A phenylalanine on a target helix stood out at this site, surrounded in the starting model by side chains from two binder helices and the binder's C-terminal loop. The target was a pyridoxamine 5'-phosphate oxidase N-terminal domain-containing protein from the TACK group, and the design was a 65-residue minibinder. All complexes were modelled, and every binding outcome was a prediction drawn from them rather than a measurement.

Target sequence: MGDKLEQFSKQKYINLETYKRDNTPIKTPVWFVIDNDLIYIITRESTGKVKRLKNNQNVRIVPCSFKGEIKSEWVNGKAEKITGSESDRVIKIRKKKYGFAARLSGLFTSQKGNLVVYSIDLTN

Starting binder sequence: MSEDELISEIRKVLEKHFNSSEEIVKRQLTLLFKAKGAKVSKELFPPLVFSFMQFRAGRFHFPGQ

A model of the two together, with the target as the first chain:
Amino acid sequence: MGDKLEQFSKQKYINLETYKRDNTPIKTPVWFVIDNDLIYIITRESTGKVKRLKNNQNVRIVPCSFKGEIKSEWVNGKAEKITGSESDRVIKIRKKKYGFAARLSGLFTSQKGNLVVYSIDLTN
Amino acid sequence: MSEDELISEIRKVLEKHFNSSEEIVKRQLTLLFKAKGAKVSKELFPPLVFSFMQFRAGRFHFPGQ
Repeated sequence: MGDKLEQFSKQKYINLETYKRDNTPIKTPVWFVIDNDLIYIITRESTGKVKRLKNNQNVRIVPCSFKGEIKSEWVNGKAEKITGSESDRVIKIRKKKYGFAARLSGLFTSQKGNLVVYSIDLTN
Repeated sequence: MSEDELISEIRKVLEKHFNSSEEIVKRQLTLLFKAKGAKVSKELFPPLVFSFMQFRAGRFHFPGQ
């Protein structure tokens, strides 16, 4: 697990930093789960962060409040899109972690397509 | 009441009060939860209101996006 993963324990949100083509950083709070000592983020396919991740898989993440207020130190990572049964498993874990909030989020996001999953490989 | 019914009622309140102040939206959601006997956690209510205000402003922001 390592010390970098420990700061994400018992957290509800992480701020995900992704980059535009001109390297402008964009920070967005996202939901995440930890499974088998890996961090996964779950978002909607038709979002700016997914568009940016198609071009640049380098990210930074940090625990944050629901508003994006930073709680700890940023950690570098590399995002990889996850499909198939691994993605399905992660989505089930998300439902368990967030419960009714996951249902409620659809009021604002359902038009942004299906859920997509990325694993985050923490680097230094 | 089912989760589907509660979500539908929340949607109705948010649609009816799309242009209302944040204070009015908070009050109307609180009244809904009381009237329906719904228990919405204190950890969920602030993010819900915040996300709605961001959504109205054209900023597509929800924890889970």

Each mutant was made from the parent, meaning the best binder up to that point.

## Mutant 1: L44N

Binder L44, in helix 3, lay against target F100, A101 and L104. The predicted change in binding for L44N was negligible, so the starting design remained the parent. The asparagine kept A101 and L104 but lost F100, suggesting that a fully hydrophobic side chain was not required here.

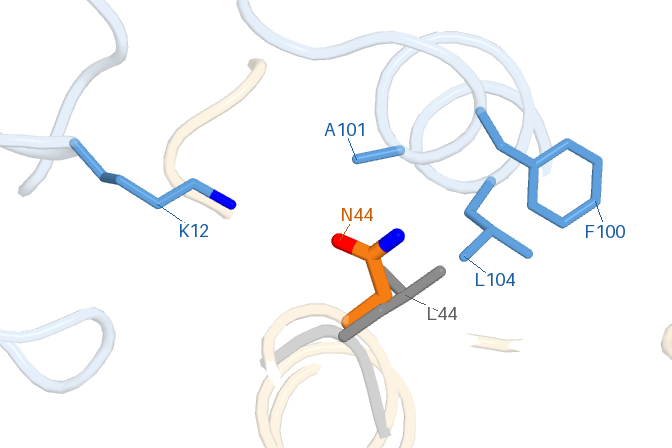
L44N beside target K12, F100, A101 and L104, with the old side chain gray, the new one orange and target residues blue. Each close-up shows one of several predicted models, with close polar atoms joined by dashes; only those that persist from model to model count as bonds in the text.

## Mutant 2: F55Y

Binder F55, in helix 3, touched target F108, the phenylalanine at the heart of the site. With F55Y, the complex was predicted to be about as stable as before, and the edit was not kept. Tyrosine preserved the contact, its hydroxyl apparently adding nothing.

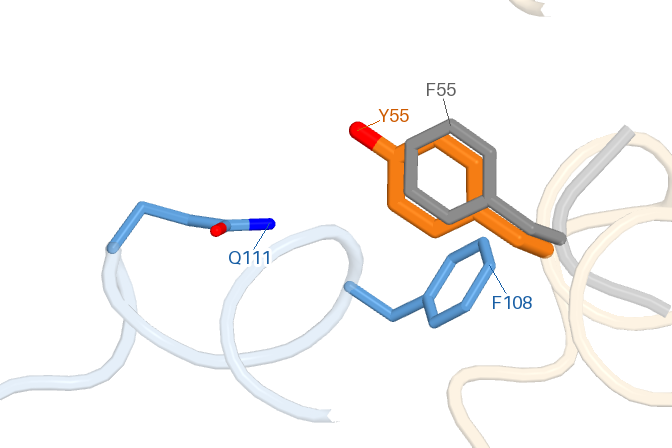
F55Y beside target F108 and Q111.

## Mutant 3: F55I

F55I replaced the same ring against target F108 with a branched aliphatic chain. According to the prediction, this mutant bound much like the parent, which stayed. Isoleucine still reached F108, although binder S51 no longer did, so aromaticity seemed dispensable at position 55.

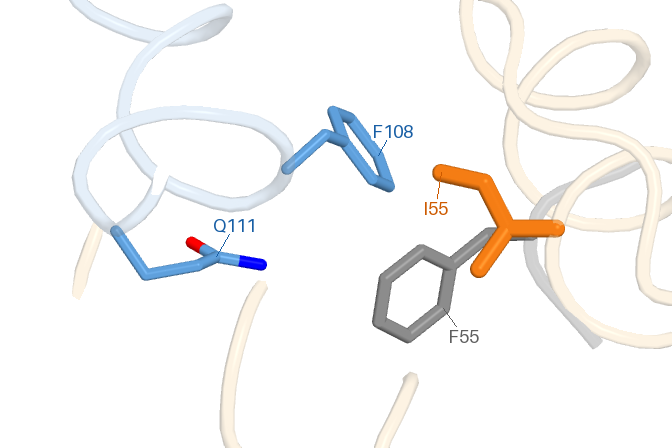
F55I with target F108 and Q111.

## Mutant 4: P63D

Binder P63, in the C-terminal loop, rested against target Y13 and W31. With P63D, binding was expected to stay level, and the parent was retained. The aspartate found no steady partner, which suggested that the proline's contacts contributed little in this parent.

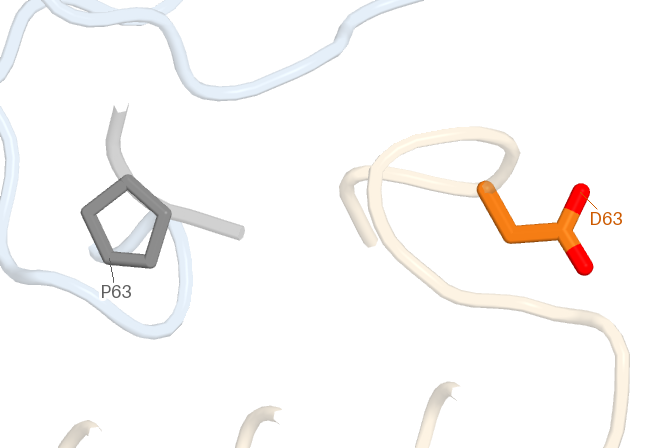
P63D, with the old binder laid onto the new pose and no target residue near enough to draw.

## Mutant 5: F55L

F55L put leucine in place of the binder ring touching target F108. Predicted binding was essentially unaffected, and the edit was set aside. Leucine held the F108 contact while binder L14 lost its own, again suggesting that various large hydrophobic side chains could serve.

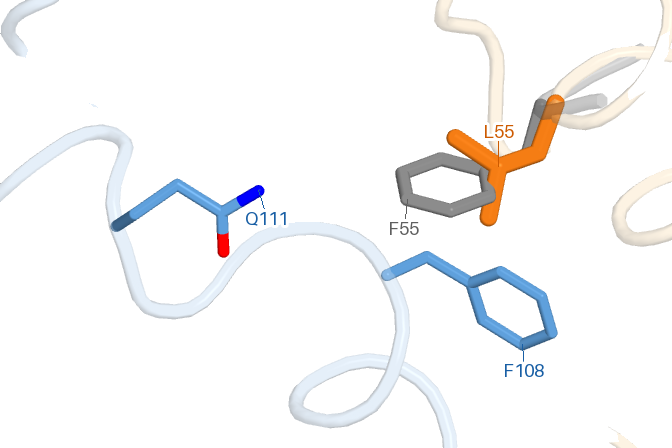
F55L near target F108 and Q111.

## Mutant 6: P47F and Q65N

Binder P47, in helix 3, touched only target F66, while the terminal Q65 touched target T109 and hydrogen-bonded through its backbone to T43 and K49. Once P47F and Q65N were made, the binder was predicted to grip the target more tightly, and this mutant became the parent.

F47 reached target Y13, W31 and L104 as well as F66. N65 kept the earlier contacts and added contacts with target R44 and S105, hydrogen-bonding to R44 and to the S105 backbone. Filling an aromatic hollow, removing a helical proline and adding polar bonds could each have helped, but this mutant did not separate the two edits.

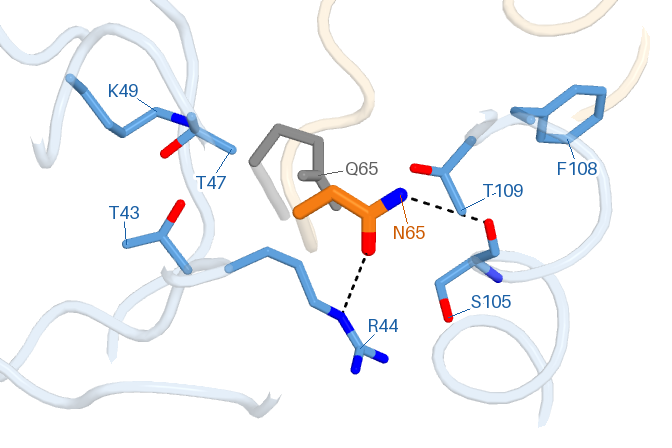
Q65N among target T43, R44, K49, S105 and T109.

## Mutant 7: F55P

F55P placed proline in helix 3, where binder F55 met target F108. The computed effect on binding was a decrease, and the edit was dropped. Proline made no lasting target contact, and binder L14 also lost F108. Unlike tyrosine, isoleucine and leucine, it probably lacked the reach, and it may have disturbed the helix.

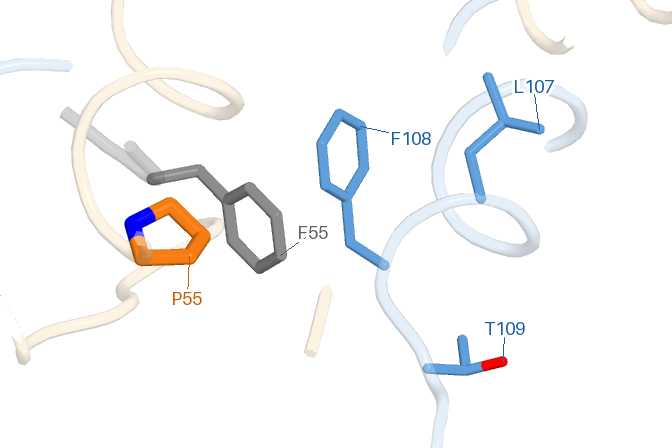
F55P with target L107, F108 and T109.

## Mutant 8: I10L

Binder I10, in helix 1, touched target F100 in this parent. With I10L, the modelled complex was about as stable as before, so the parent stood. Leucine reached target L107 as well as F100, but the exchange of similar hydrophobic chains apparently mattered little.

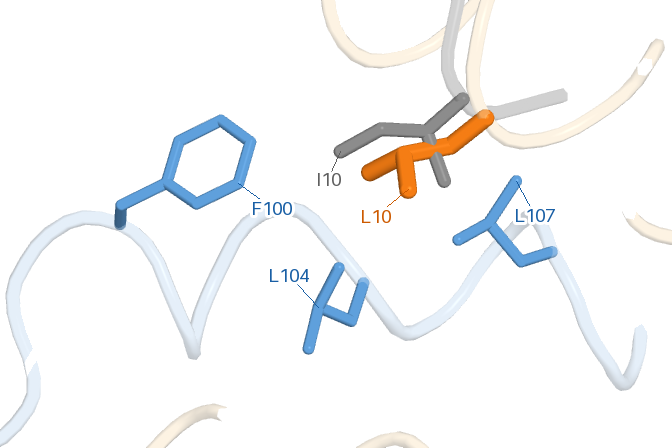
I10L beside target F100, L104 and L107.

## Mutant 9: R11S and P63W

Binder R11, in helix 1, lay against target L107; binder P63 touched target Y13, P29, V30 and W31 and shared a backbone hydrogen bond with W31. According to the prediction, the mutant carrying R11S and P63W bound about as well as the parent, and neither edit was kept.

S11 only grazed L107. W63 met target W31, S105 and T109, and its backbone hydrogen-bonded to K49. Gains may have offset losses, or both edits may have been neutral.

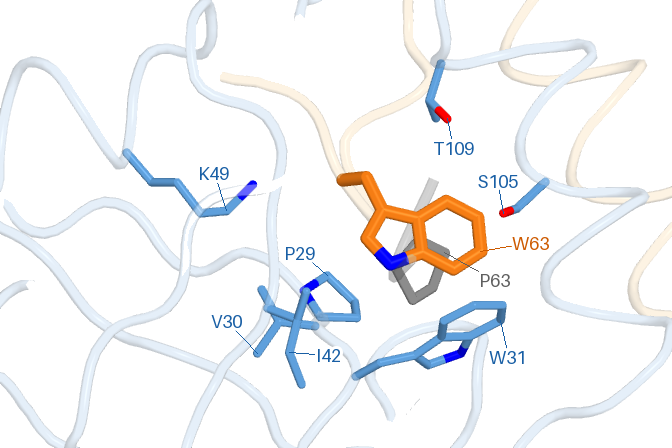
P63W near target W31, K49, S105 and T109, with the old binder laid onto the new pose.

## Mutant 10: L44N

In the parent carrying F47 and N65, binder L44 touched target F100 and A101. With L44N, binding was expected to increase greatly, and this mutant became the parent.

N44 touched target A101 and L104, just as in mutant 1, so its own contacts did not explain the different result. This time, however, binder F47 gained target A101 and S105, while binder F62 lost W31, L104 and S105. The smaller residue may have let the F47 ring, a helical turn away, settle better, a benefit unavailable with proline at 47.

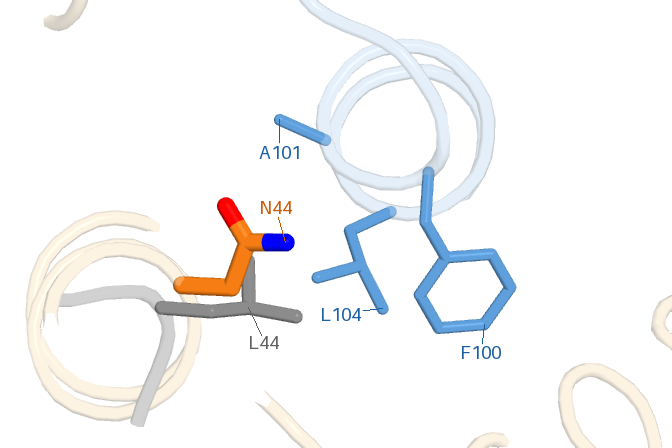
L44N beside target F100, A101 and L104.

## Mutant 11: I7P

Binder I7, in helix 1, nestled among target F100, R103, L104 and L107. Predicted binding was greatly diminished by I7P, and the edit was discarded. Proline kept only F100 and R103, and binder N44 lost target A101 and L104. Lacking a backbone amide hydrogen, proline probably distorted the helix as well as covering less hydrophobic surface.

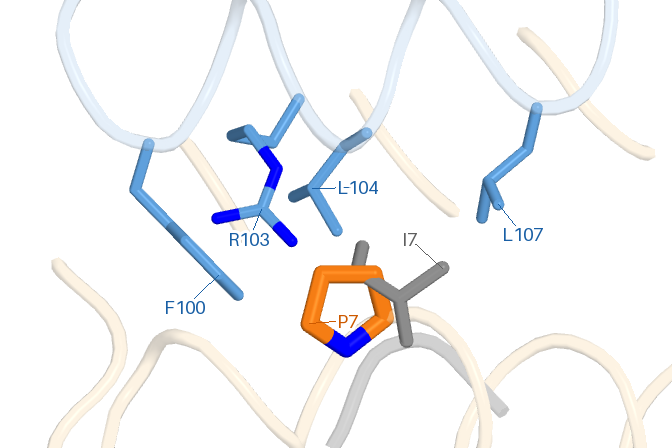
I7P facing target F100, R103, L104 and L107.

## Mutant 12: F60Q

Binder F60, in the loop, touched only target K112 at this stage. Once F60Q was made, the binder was predicted to hold on about as tightly, and the parent was unchanged. Glutamine also touched K112, a contact that apparently needed no ring.

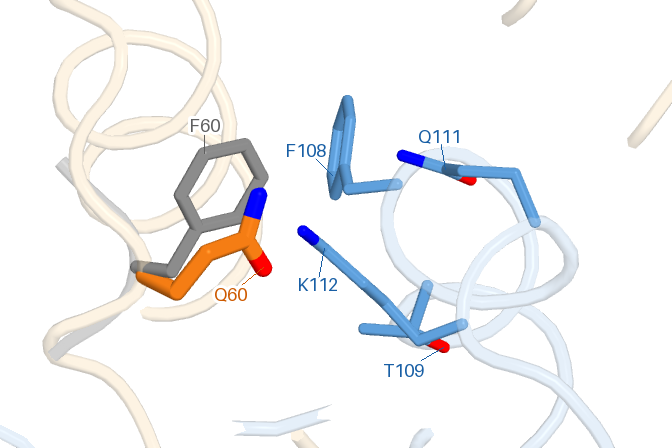
F60Q near target F108, T109, Q111 and K112.

## Mutant 13: F62D

Binder F62, also in the loop, lay against target F108 and T109. The predicted change in binding for F62D was an increase, and the edit was carried forward. D62 kept T109 and hydrogen-bonded to target S105, while binder F60 moved from target K112 to S105 and F108. A carboxylate likely suited this hydroxyl-bearing patch, with F60 taking over the hydrophobic contact.

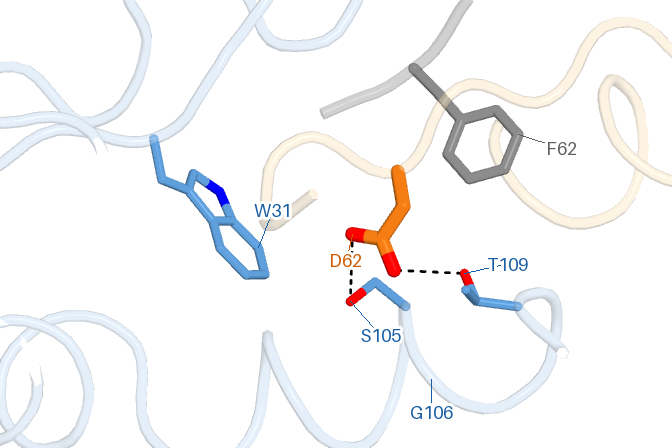
F62D near target W31, S105, G106 and T109, with the old binder laid onto the new pose.

## Mutant 14: D4M

Binder D4, in helix 1, formed a salt bridge with target R103. With D4M, the complex was computed to be about equally stable, and the edit was not kept. Methionine merely brushed R103, but binder E3 retained its own salt bridge there, perhaps making the one from D4 redundant.

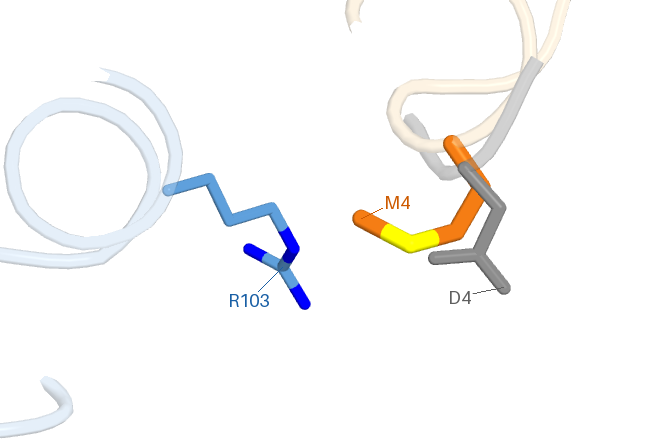
D4M beside target R103.

## Mutant 15: D62T

Binder D62 hydrogen-bonded to target S105 and touched T109. According to the prediction, the D62T mutant bound far worse than the parent, which stayed. Threonine lost both contacts and only skimmed target P29, while binder F60 left target S105 and F108. It seemed to offer neither aspartate's hydrogen bond nor phenylalanine's broad surface to hold the loop.

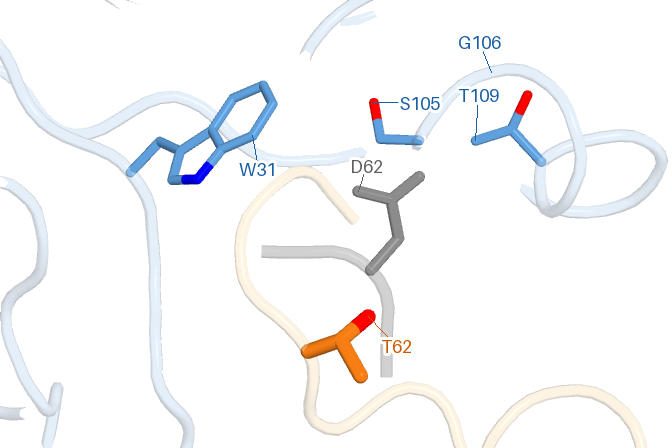
D62T with target W31, S105, G106 and T109.

## Mutant 16: F47L

Binder F47 sat among target Y13, W31, F66 and S105. With F47L, binding was expected to fall sharply, so F47 was retained. Leucine touched only F66, as the original proline had. This single edit suggested that spanning the aromatic hollow took a large, flat ring, beyond simply a hydrophobic residue suited to a helix.

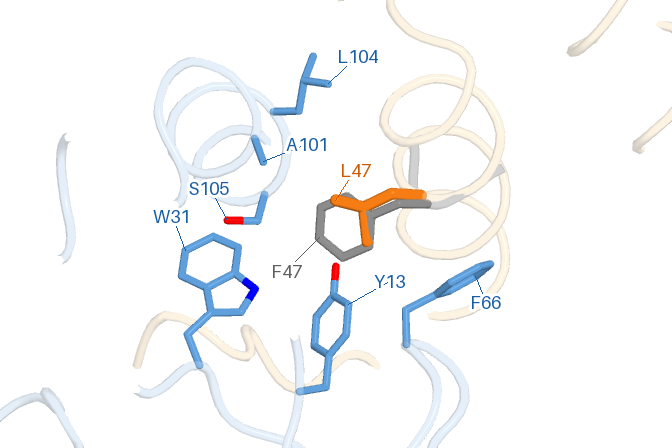
F47L among target Y13, W31, F66 and S105.

## Mutant 17: F50Q

Binder F50, in helix 3, leaned on target F66 and K67. Predicted binding was diminished by F50Q, and the edit was dropped. Glutamine kept F66 but lost K67, and binder P46 also came away from F66. The ring probably covered this target loop better than a polar amide could.

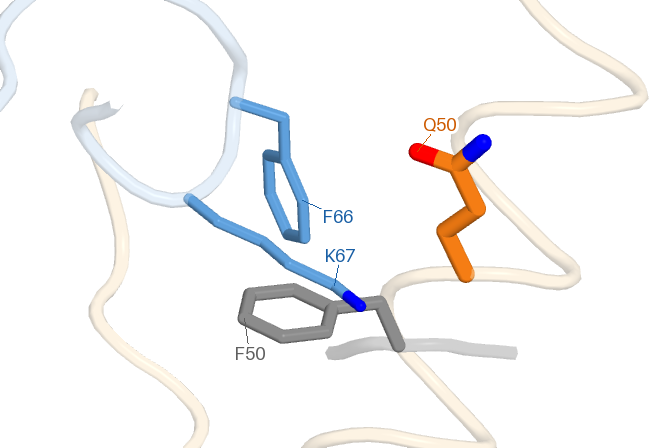
F50Q beside target F66 and K67.

## Mutant 18: F60L

In the parent carrying D62, binder F60 touched target S105 and F108. Once F60L was made, the predicted grip was far looser, and the parent stood. Leucine lay against target T109 and K112 instead, and binder N65 lost target R44. Glutamine had been tolerated before F62D, so the ring may have become important only after it shifted, although the two substitutions were never compared in one parent.

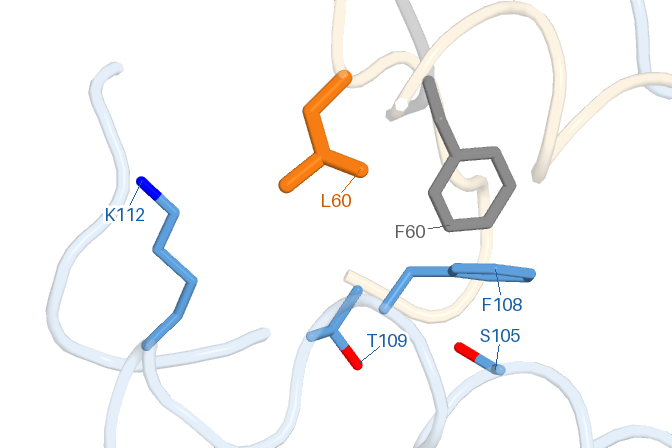
F60L near target S105, F108, T109 and K112.

## Mutant 19: N65W

Binder N65 hydrogen-bonded to target R44 and, through its backbone, to T43 and K49. The computed effect of N65W on binding was a large decrease, and the edit was not kept. Tryptophan touched target R44 and T109 but made none of those bonds, and binder P63 lost contact with target V30 and W31. It was probably too bulky for a polar niche that had accommodated both glutamine and asparagine.

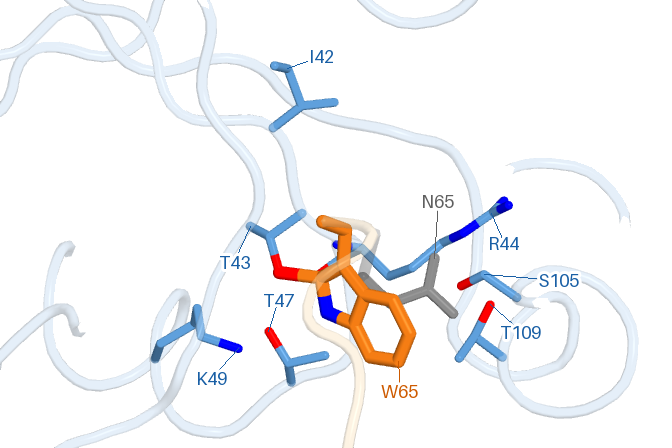
N65W among target T43, R44, K49 and T109.

## The final design and what the target favored

The best design was mutant 13, which carried L44N, P47F, F62D and Q65N and was predicted to bind far better than the start, with a confidently modelled interface.

Final binder sequence: MSEDELISEIRKVLEKHFNSSEEIVKRQLTLLFKAKGAKVSKENFPFLVFSFMQFRAGRFHDPGN

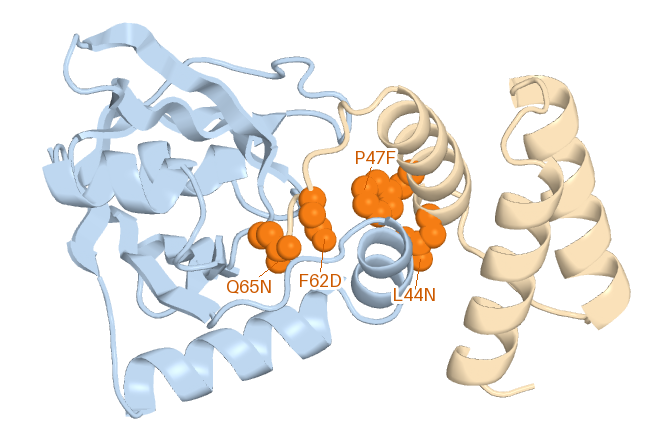
The whole final complex, with the target pale blue, the binder pale orange and side chains that differ from the start as orange spheres.

The predictions favored a binder with hydrophobic helical faces and a partly polar tail. On the helices, that meant an aromatic ring at binder position 47 spanning target Y13, W31 and F66, another at 50 over target F66 and K67, and an aliphatic chain at 7 against the target helix from F100 to L107. Any of several large hydrophobic residues at 55 served against target F108, and asparagine at 44 was preferred only once binder F47 and N65 were present. In the tail, the models favored aspartate at 62 for target S105, phenylalanine at 60 alongside it, and a small amide at 65 for target T43, R44 and K49.

Binder positions 4, 10, 11 and 63 tolerated the edits tried. The predictions argued against proline at 7 or 55, leucine at 47 or 60, glutamine at 50, threonine at 62 and tryptophan at 65.